Mutations in a minibinder against a bacterial multi-ubiquitin domain-containing protein

The target is a multi-ubiquitin domain-containing protein from bacteria.

Target sequence: MSNGQGGNHGHPGGPPPGHEYHIQIDRVHYTVKQAIMTGLQLRQVPPTPIGPDRDLFEVVPGGTDRKIGDADEVEIRDGKRFFTAPAQINPGK

Starting binder sequence: GEELLEGESREERIARLLNKFDYYRENPEEFEEMVEYVEENGTPSKFGDISERDLRIMKRGYERYRDLGPEEAYRAFEEFLRQQ

This is the structural model for those sequences.
Amino acid sequence: MSNGQGGNHGHPGGPPPGHEYHIQIDRVHYTVKQAIMTGLQLRQVPPTPIGPDRDLFEVVPGGTDRKIGDADEVEIRDGKRFFTAPAQINPGK
Amino acid sequence: GEELLEGESREERIARLLNKFDYYRENPEEFEEMVEYVEENGTPSKFGDISERDLRIMKRGYERYRDLGPEEAYRAFEEFLRQQ
Repeated sequence: MSNGQGGNHGHPGGPPPGHEYHIQIDRVHYTVKQAIMTGLQLRQVPPTPIGPDRDLFEVVPGGTDRKIGDADEVEIRDGKRFFTAPAQINPGK
Repeated sequence: GEELLEGESREERIARLLNKFDYYRENPEEFEEMVEYVEENGTPSKFGDISERDLRIMKRGYERYRDLGPEEAYRAFEEFLRQQ
């Protein structure tokens, strides 16, 4: 029980620590542990989940930023940046 | 306006440019590469969703707010974008 909090007890043959990735959503830093996350999973990363009133985007330096749907899978790497913007009142035809 | 990408709202354009600006302030060598490419080739089209007008706006913000901290520059650039 207590070993899960300290992290400084030795690792005597136990499994290696899981991978952690450091990302930003709306310039706030978060740590996630999945190499692939859906848009829905990303929306749940902040303490207050991102609601359907906002669209989610991936910053793509040197390219076109990607609008991420709830079911879209995103490869997570250290330094990934995401942002949100108000969803359109007129969501297209 | 007319500088919107297909299907993009004005708020989405502001968010897009703000977040590109924030990135390039932390990565000035990449920003300089983009500026040099456009000067040599006359177009920013290699860089996806950045128009010539967007680049001029980003260059102006980059220069005008260079001495501000990251948070102050972000807010100042947002205010600048909303007035464009």

All structures and outcomes here come from computed models of the interface, and none is measured.

The first variant is E12Q, in the binder's helix 1, where E12 rests on target F57 near the like charge of target D55. Predicted binding is improved. Q12 keeps the F57 contact, reaches target A85, and hydrogen-bonds to D55 and the backbone of target P86. The neutral amide probably turns a repulsion into an attraction. This variant becomes the parent, the design on which further mutations are made.

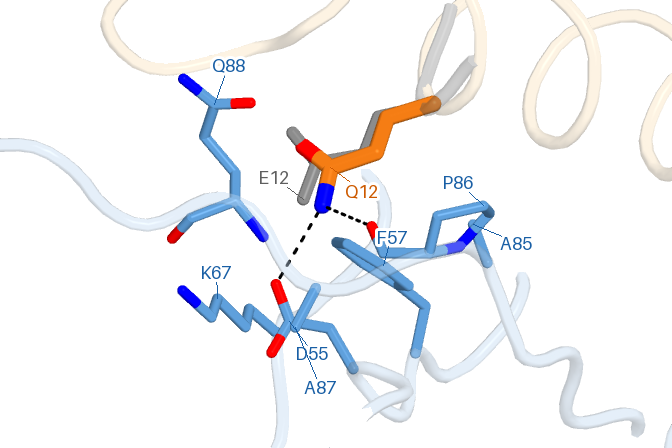
E12Q near target D55, F57 and P86, with the old side chain gray, the new one orange and target residues blue. Only one of the repeated predictions is pictured each time, with dashes for its possible hydrogen bonds; the description keeps to bonds found in a majority of the models.

K20E changes a helix 1 lysine that forms a salt bridge with target D65 and hydrogen-bonds to the backbone of target V60 and G63. Predicted binding is weaker. E20 loses those bonds and lies against D65, while binder D49 loses its hydrogen bond to the D65 backbone. An acid probably suits neither the carbonyls nor the charge of this target loop.

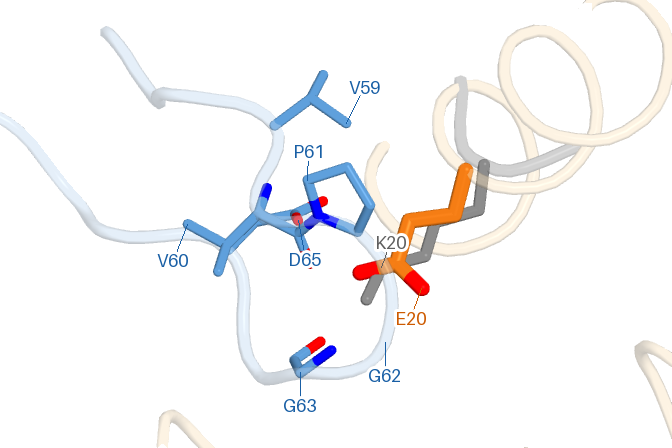
K20E beside target V60, G63 and D65.

In S9T/R25F/E36R, only the loop residue S9 starts near the target, grazing its Q88. R25 in helix 1 and E36 in helix 2 have no lasting contact. The variant is predicted to bind worse than the parent. T9 sits more firmly on Q88 and the other two remain off the interface, so the contacts do not explain the loss.

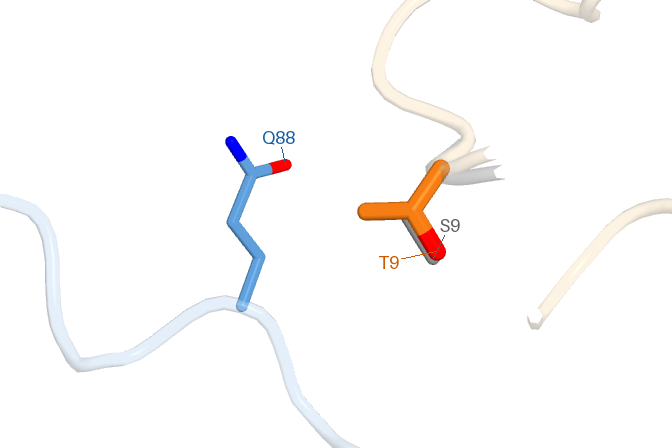
S9T beside target Q88.

A15L/D22L/Y24F falls entirely in helix 1. In the parent, A15 lies against target F83, D22 forms salt bridges with target R27 and R81, and Y24 rests on target P61 and hydrogen-bonds to its backbone. Predicted binding is greatly reduced. The model cannot place this binder reliably, so its contacts are unknown. Crowding at position 15 or the lost charge at 22 could contribute, but neither is isolated.

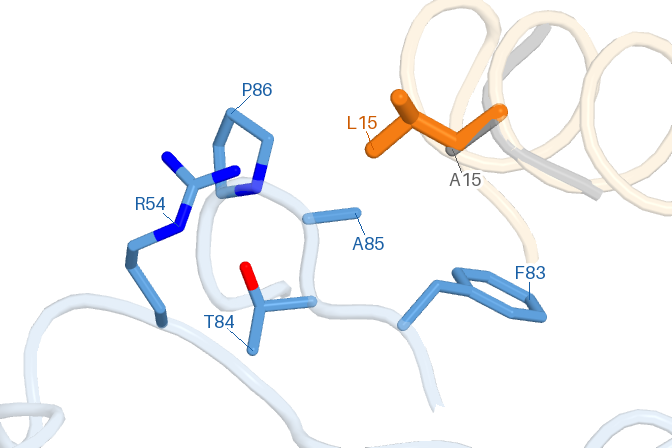
A15L laid onto the parent's pose, near target F83, A85 and P86.

S9T/F21W/E71D alters the serine that grazes target Q88, a helix 1 phenylalanine off the interface, and a helix 4 glutamate paired with target R27. Predicted binding is stronger. T9 settles against Q88, D71 keeps the salt bridge and W21 makes no lasting contact, while binder D22 eases off R27 but stays paired with it. A closer fit at Q88, a better-placed acid or altered packing within the binder could be responsible. All three mutations join E12Q in the new parent.

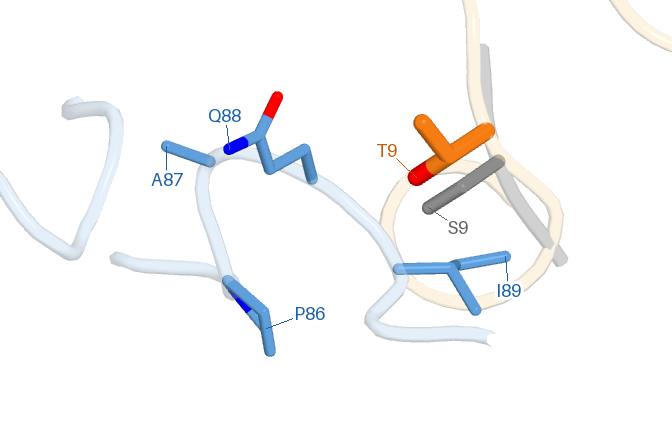
S9T near target P86, A87, Q88 and I89.

T9S/Q12R/D71E restores the starting residues facing target Q88 and R27, and replaces the glutamine bonded to target D55 and P86. It is far inferior by the score. R12 forms a salt bridge with D55 and hydrogen-bonds to Q88 and the P86 backbone, but S9 and E71 only skim their partners and binder E11 leaves P86. The new charge pair apparently fails to offset the looser fit elsewhere.

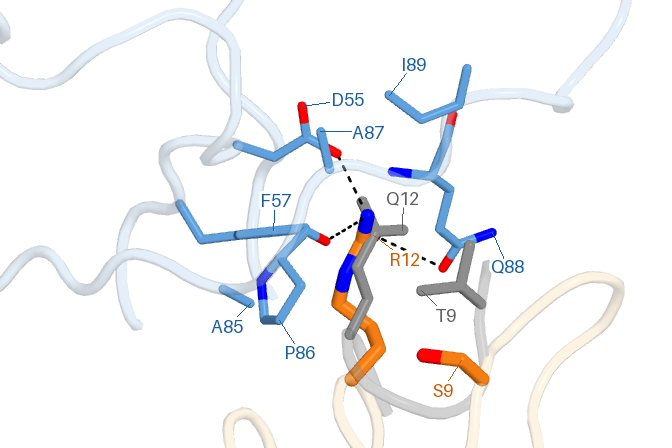
Q12R and T9S near target D55, F57, P86 and Q88.

F80Y adds a hydroxyl to a helix 4 residue with no regular target contact. Predicted binding is essentially unchanged. Y80 also stays clear of the target, which probably explains the result, and the parent is kept.

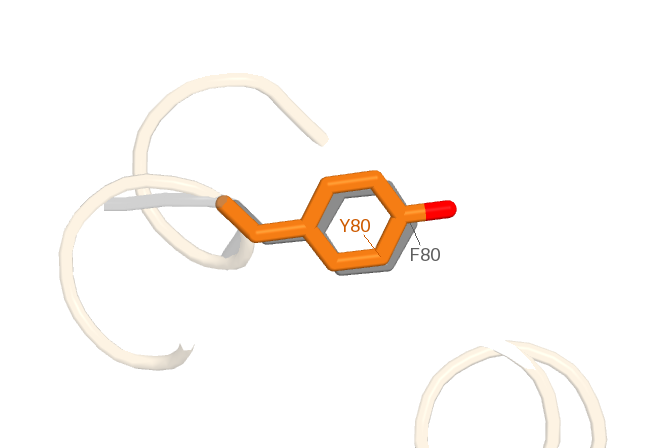
F80Y, with no target residue close enough to draw.

E11Y/Q12M/F47K replaces E11 on target P86, Q12 with its hydrogen bonds to target D55 and P86, and the loop residue F47, which brushes target P61 to G63. Predicted binding is much weaker. Y11 still meets P86 and K47 grazes G62, but M12 retains only the contact with target F57. Methionine cannot reproduce the amide's hydrogen bonds, a plausible cost, though the other mutations may share the blame.

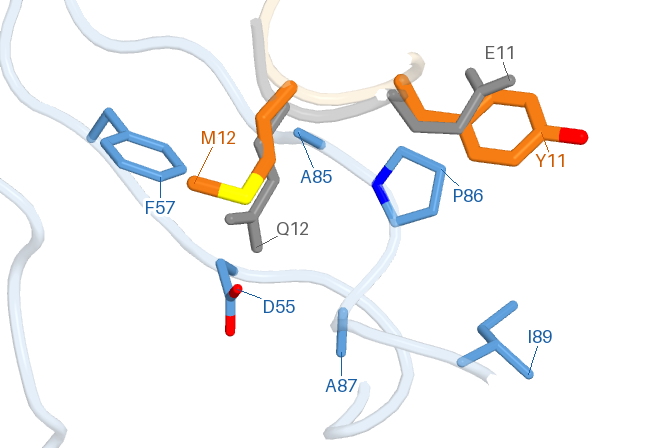
Q12M and E11Y near target D55, F57 and P86.

N19Y enlarges a helix 1 residue that lies against target F83. The mutation is predicted to be harmless but no real help, and is not kept. Y19 holds on to F83, reaches target D26 and R27, and hydrogen-bonds to D26. The contacts do not show why these additions bring no gain.

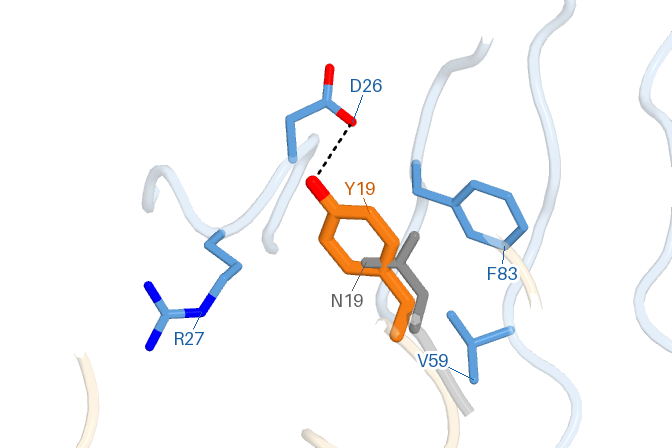
N19Y among target D26, R27, V59 and F83.

K20N/D71Y/Y74Q changes the lysine bound to target V60, G63 and D65, along with the helix 4 acid and ring that both engage target R27. The variant is predicted to bind far worse. No dependable arrangement of the complex emerges. Disturbing both patches at once is a likely cause, but the individual effects cannot be separated.

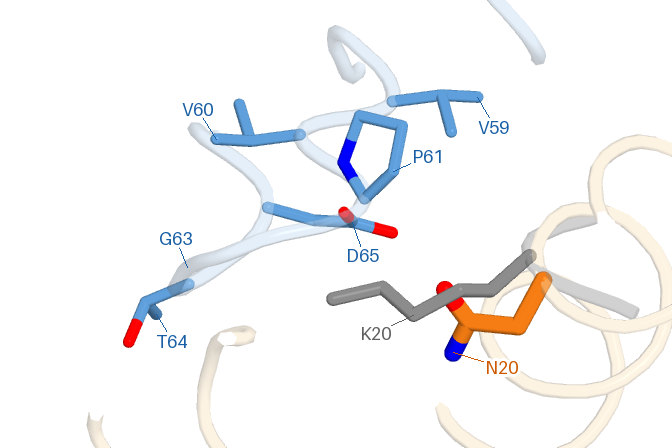
K20N laid onto the parent's pose, near target V60, G63 and D65.

Y74F removes the hydroxyl from the ring lying against target R27. Predicted binding is about the same, and the parent stays. F74 keeps that contact and binder D22 moves against R27, suggesting that the ring does not need its hydroxyl here.

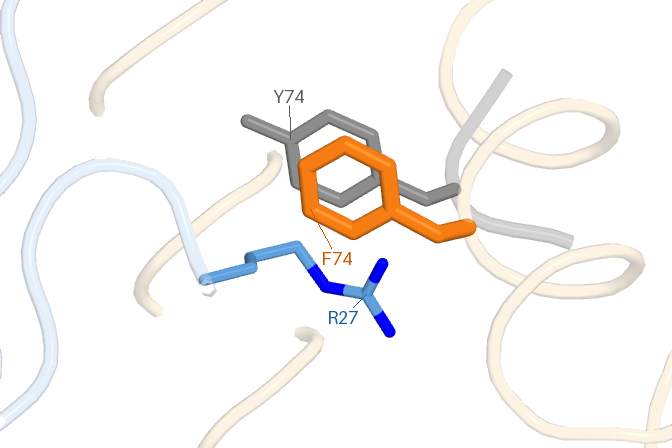
Y74F beside target R27.

L55F changes a helix 3 residue of the binder that lies off the interface. It leaves predicted binding unchanged and is not adopted. The new ring has no lasting target contact either. Binder Y24 trades target P61 for the backbone of target G62, and binder D49 gains a backbone hydrogen bond to target G63, with no apparent net benefit.

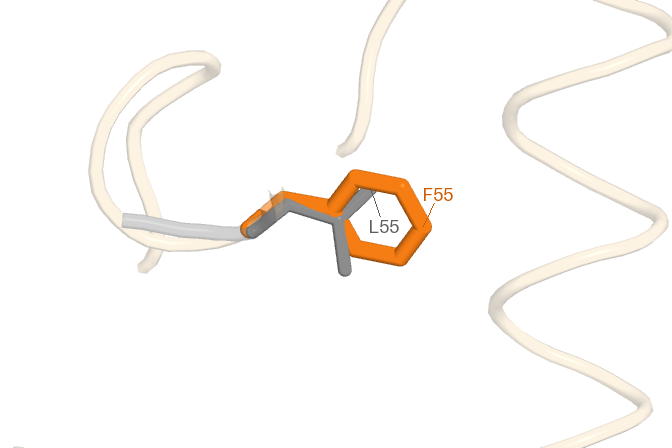
L55F, with no target residue near enough to show.

K20S shortens the lysine that links target D65 with the backbone of target V60 and G63. The mutation is predicted to be harmful. S20 scarcely reaches D65, and binder Y24 and D49 also lose their hydrogen bonds to the target backbone. Lysine's length and charge may help hold this whole loop against the binder.

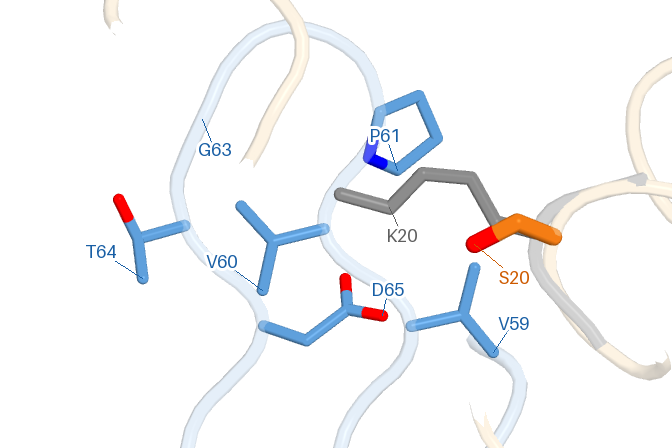
K20S near target V60, G63 and D65.

E32L/Y74F/L81F combines the change to the ring on target R27 with mutations at noncontacting positions in helices 2 and 4. The variant is level with the parent by the score and is set aside. F74 stays on R27, while binder L32 and F81 remain out of contact. Small shifts elsewhere, including binder R16 meeting target F83, seem to matter little.

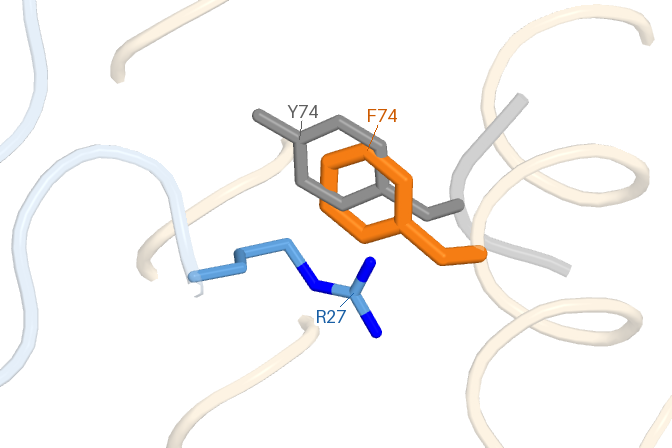
Y74F and the neighboring target R27.

Y23A removes a helix 1 ring that lies against target P61 and R81. Predicted binding is reduced. A23 still touches R81 but no longer reaches P61, so the ring probably earns its place by covering the proline's nonpolar surface.

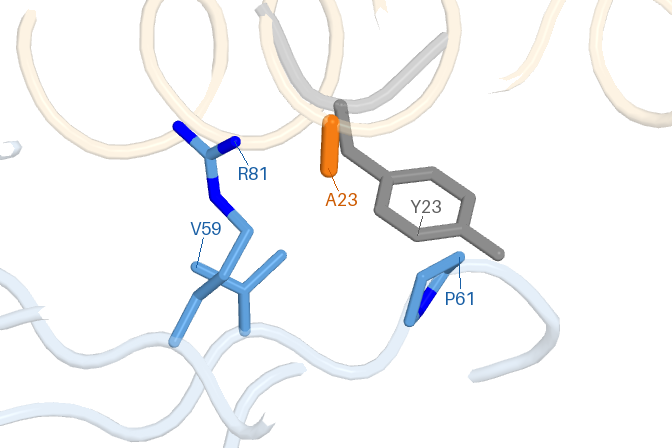
Y23A near target V59, P61 and R81.

D22I/Y24F/Y74F replaces the acid paired with target R27 and R81, the tyrosine bonded to the backbone of target P61, and the tyrosine on R27. Predicted binding is roughly unchanged, and the parent is retained. I22 only brushes the arginines, while F24 and F74 stay against P61 and R27. The lost polar bonds appear dispensable. This casts suspicion on A15L in the earlier A15L/D22L/Y24F, although that variant had a different parent and a different residue at 22.

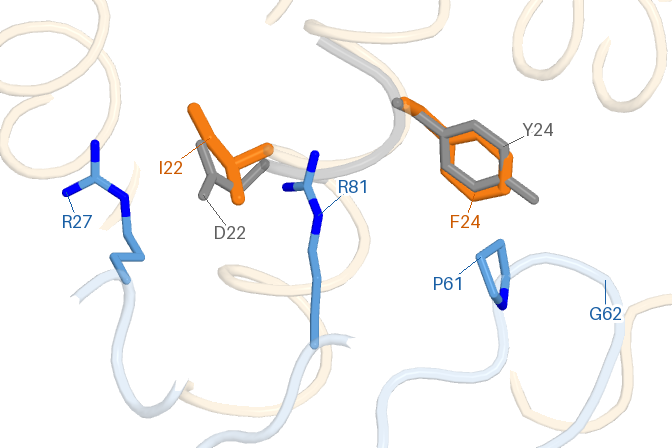
D22I and Y24F near target R27, P61, G62 and R81.

T9W puts a large ring in place of the loop threonine resting on target Q88. The variant is predicted to bind worse. W9 still meets Q88 and binder R16 gains contact with target F83, but binder D49 loses its hydrogen bond to the backbone of target D65. The added bulk may shift how the binder sits.

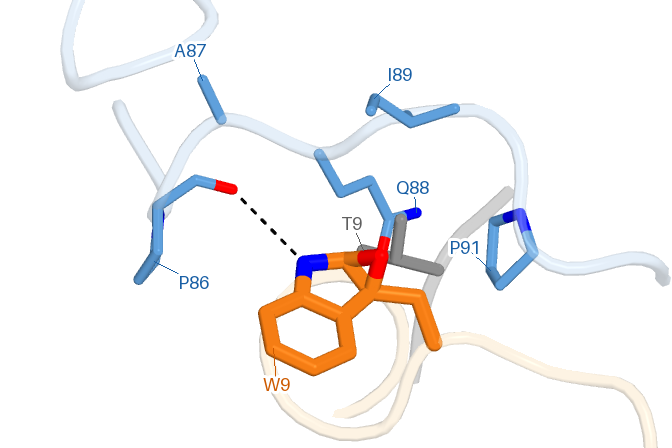
T9W near target P86, Q88, I89 and P91.

E11R/A15P/D71E changes the residues that meet target P86, F83 and R27, respectively. It is inferior to the parent by the score. R11 keeps P86 and P15 touches F83 and target A85, but binder Q12 comes off target F57. E71 only skims R27, which gains a salt bridge with binder E26. Proline may distort helix 1, and the longer acid may fit less well, but neither is tested alone.

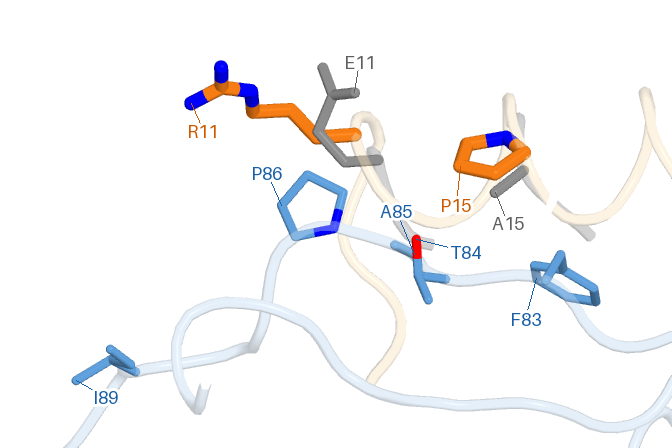
A15P and E11R near target F83, A85 and P86.

K20Q substitutes a neutral amide for the lysine bound to target V60, G63 and D65. Predicted binding is far weaker. Q20 hydrogen-bonds to D65 and the G63 backbone, but the salt bridge and the V60 bond are gone. Hydrogen bonding apparently cannot stand in for the positive charge, though the contacts do not explain why glutamine fares worse than serine.

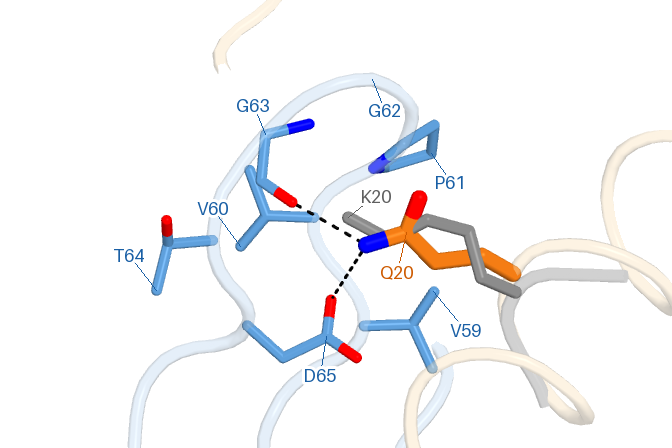
K20Q beside target V60, G63 and D65.

The best design overall is S9T/E12Q/F21W/E71D. It is predicted to bind far better than the starting binder, and its interface is modelled with confidence.

Final binder sequence: GEELLEGETREQRIARLLNKWDYYRENPEEFEEMVEYVEENGTPSKFGDISERDLRIMKRGYERYRDLGPDEAYRAFEEFLRQQ

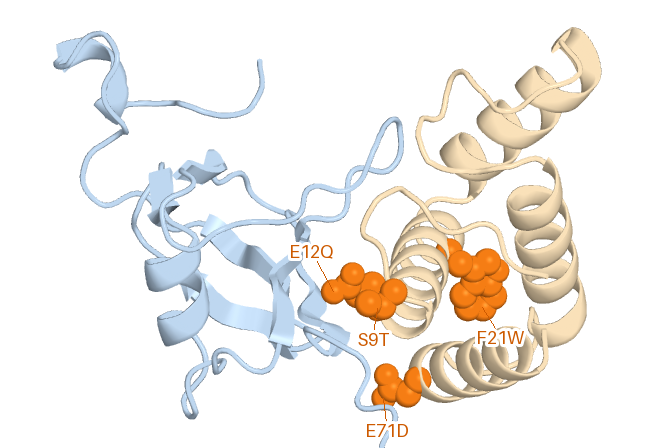
The whole final complex, with the target pale blue, the binder pale orange and side chains that differ from the start as orange spheres.

The predictions favor a binder that carries most of its interface on helix 1. Position 20 needs lysine, whose long, positive side chain reaches both target D65 and the nearby loop backbone; every replacement tried weakens predicted binding. Position 12 does best with glutamine, which bonds to target D55 and P86 without charge repulsion. A ring at position 23 is favored for covering target P61. Threonine at 9 against target Q88 and aspartate at 71 against target R27 belong to the best combination, though their gain is not separated from that of W21. Alanine at 15, against target F83, is likewise supported only by combined mutations.

The predictions tolerate tyrosine at 19, phenylalanine at 74, and isoleucine at 22 together with phenylalanine at 24 and 74, so adding or removing a polar bond does not always matter. They argue against an acid at 12, loss of the positive charge at 20, truncation at 23 and a bulky ring at 9. With less certainty, they also disfavor arginine or methionine at 12 and leucine or proline at 15.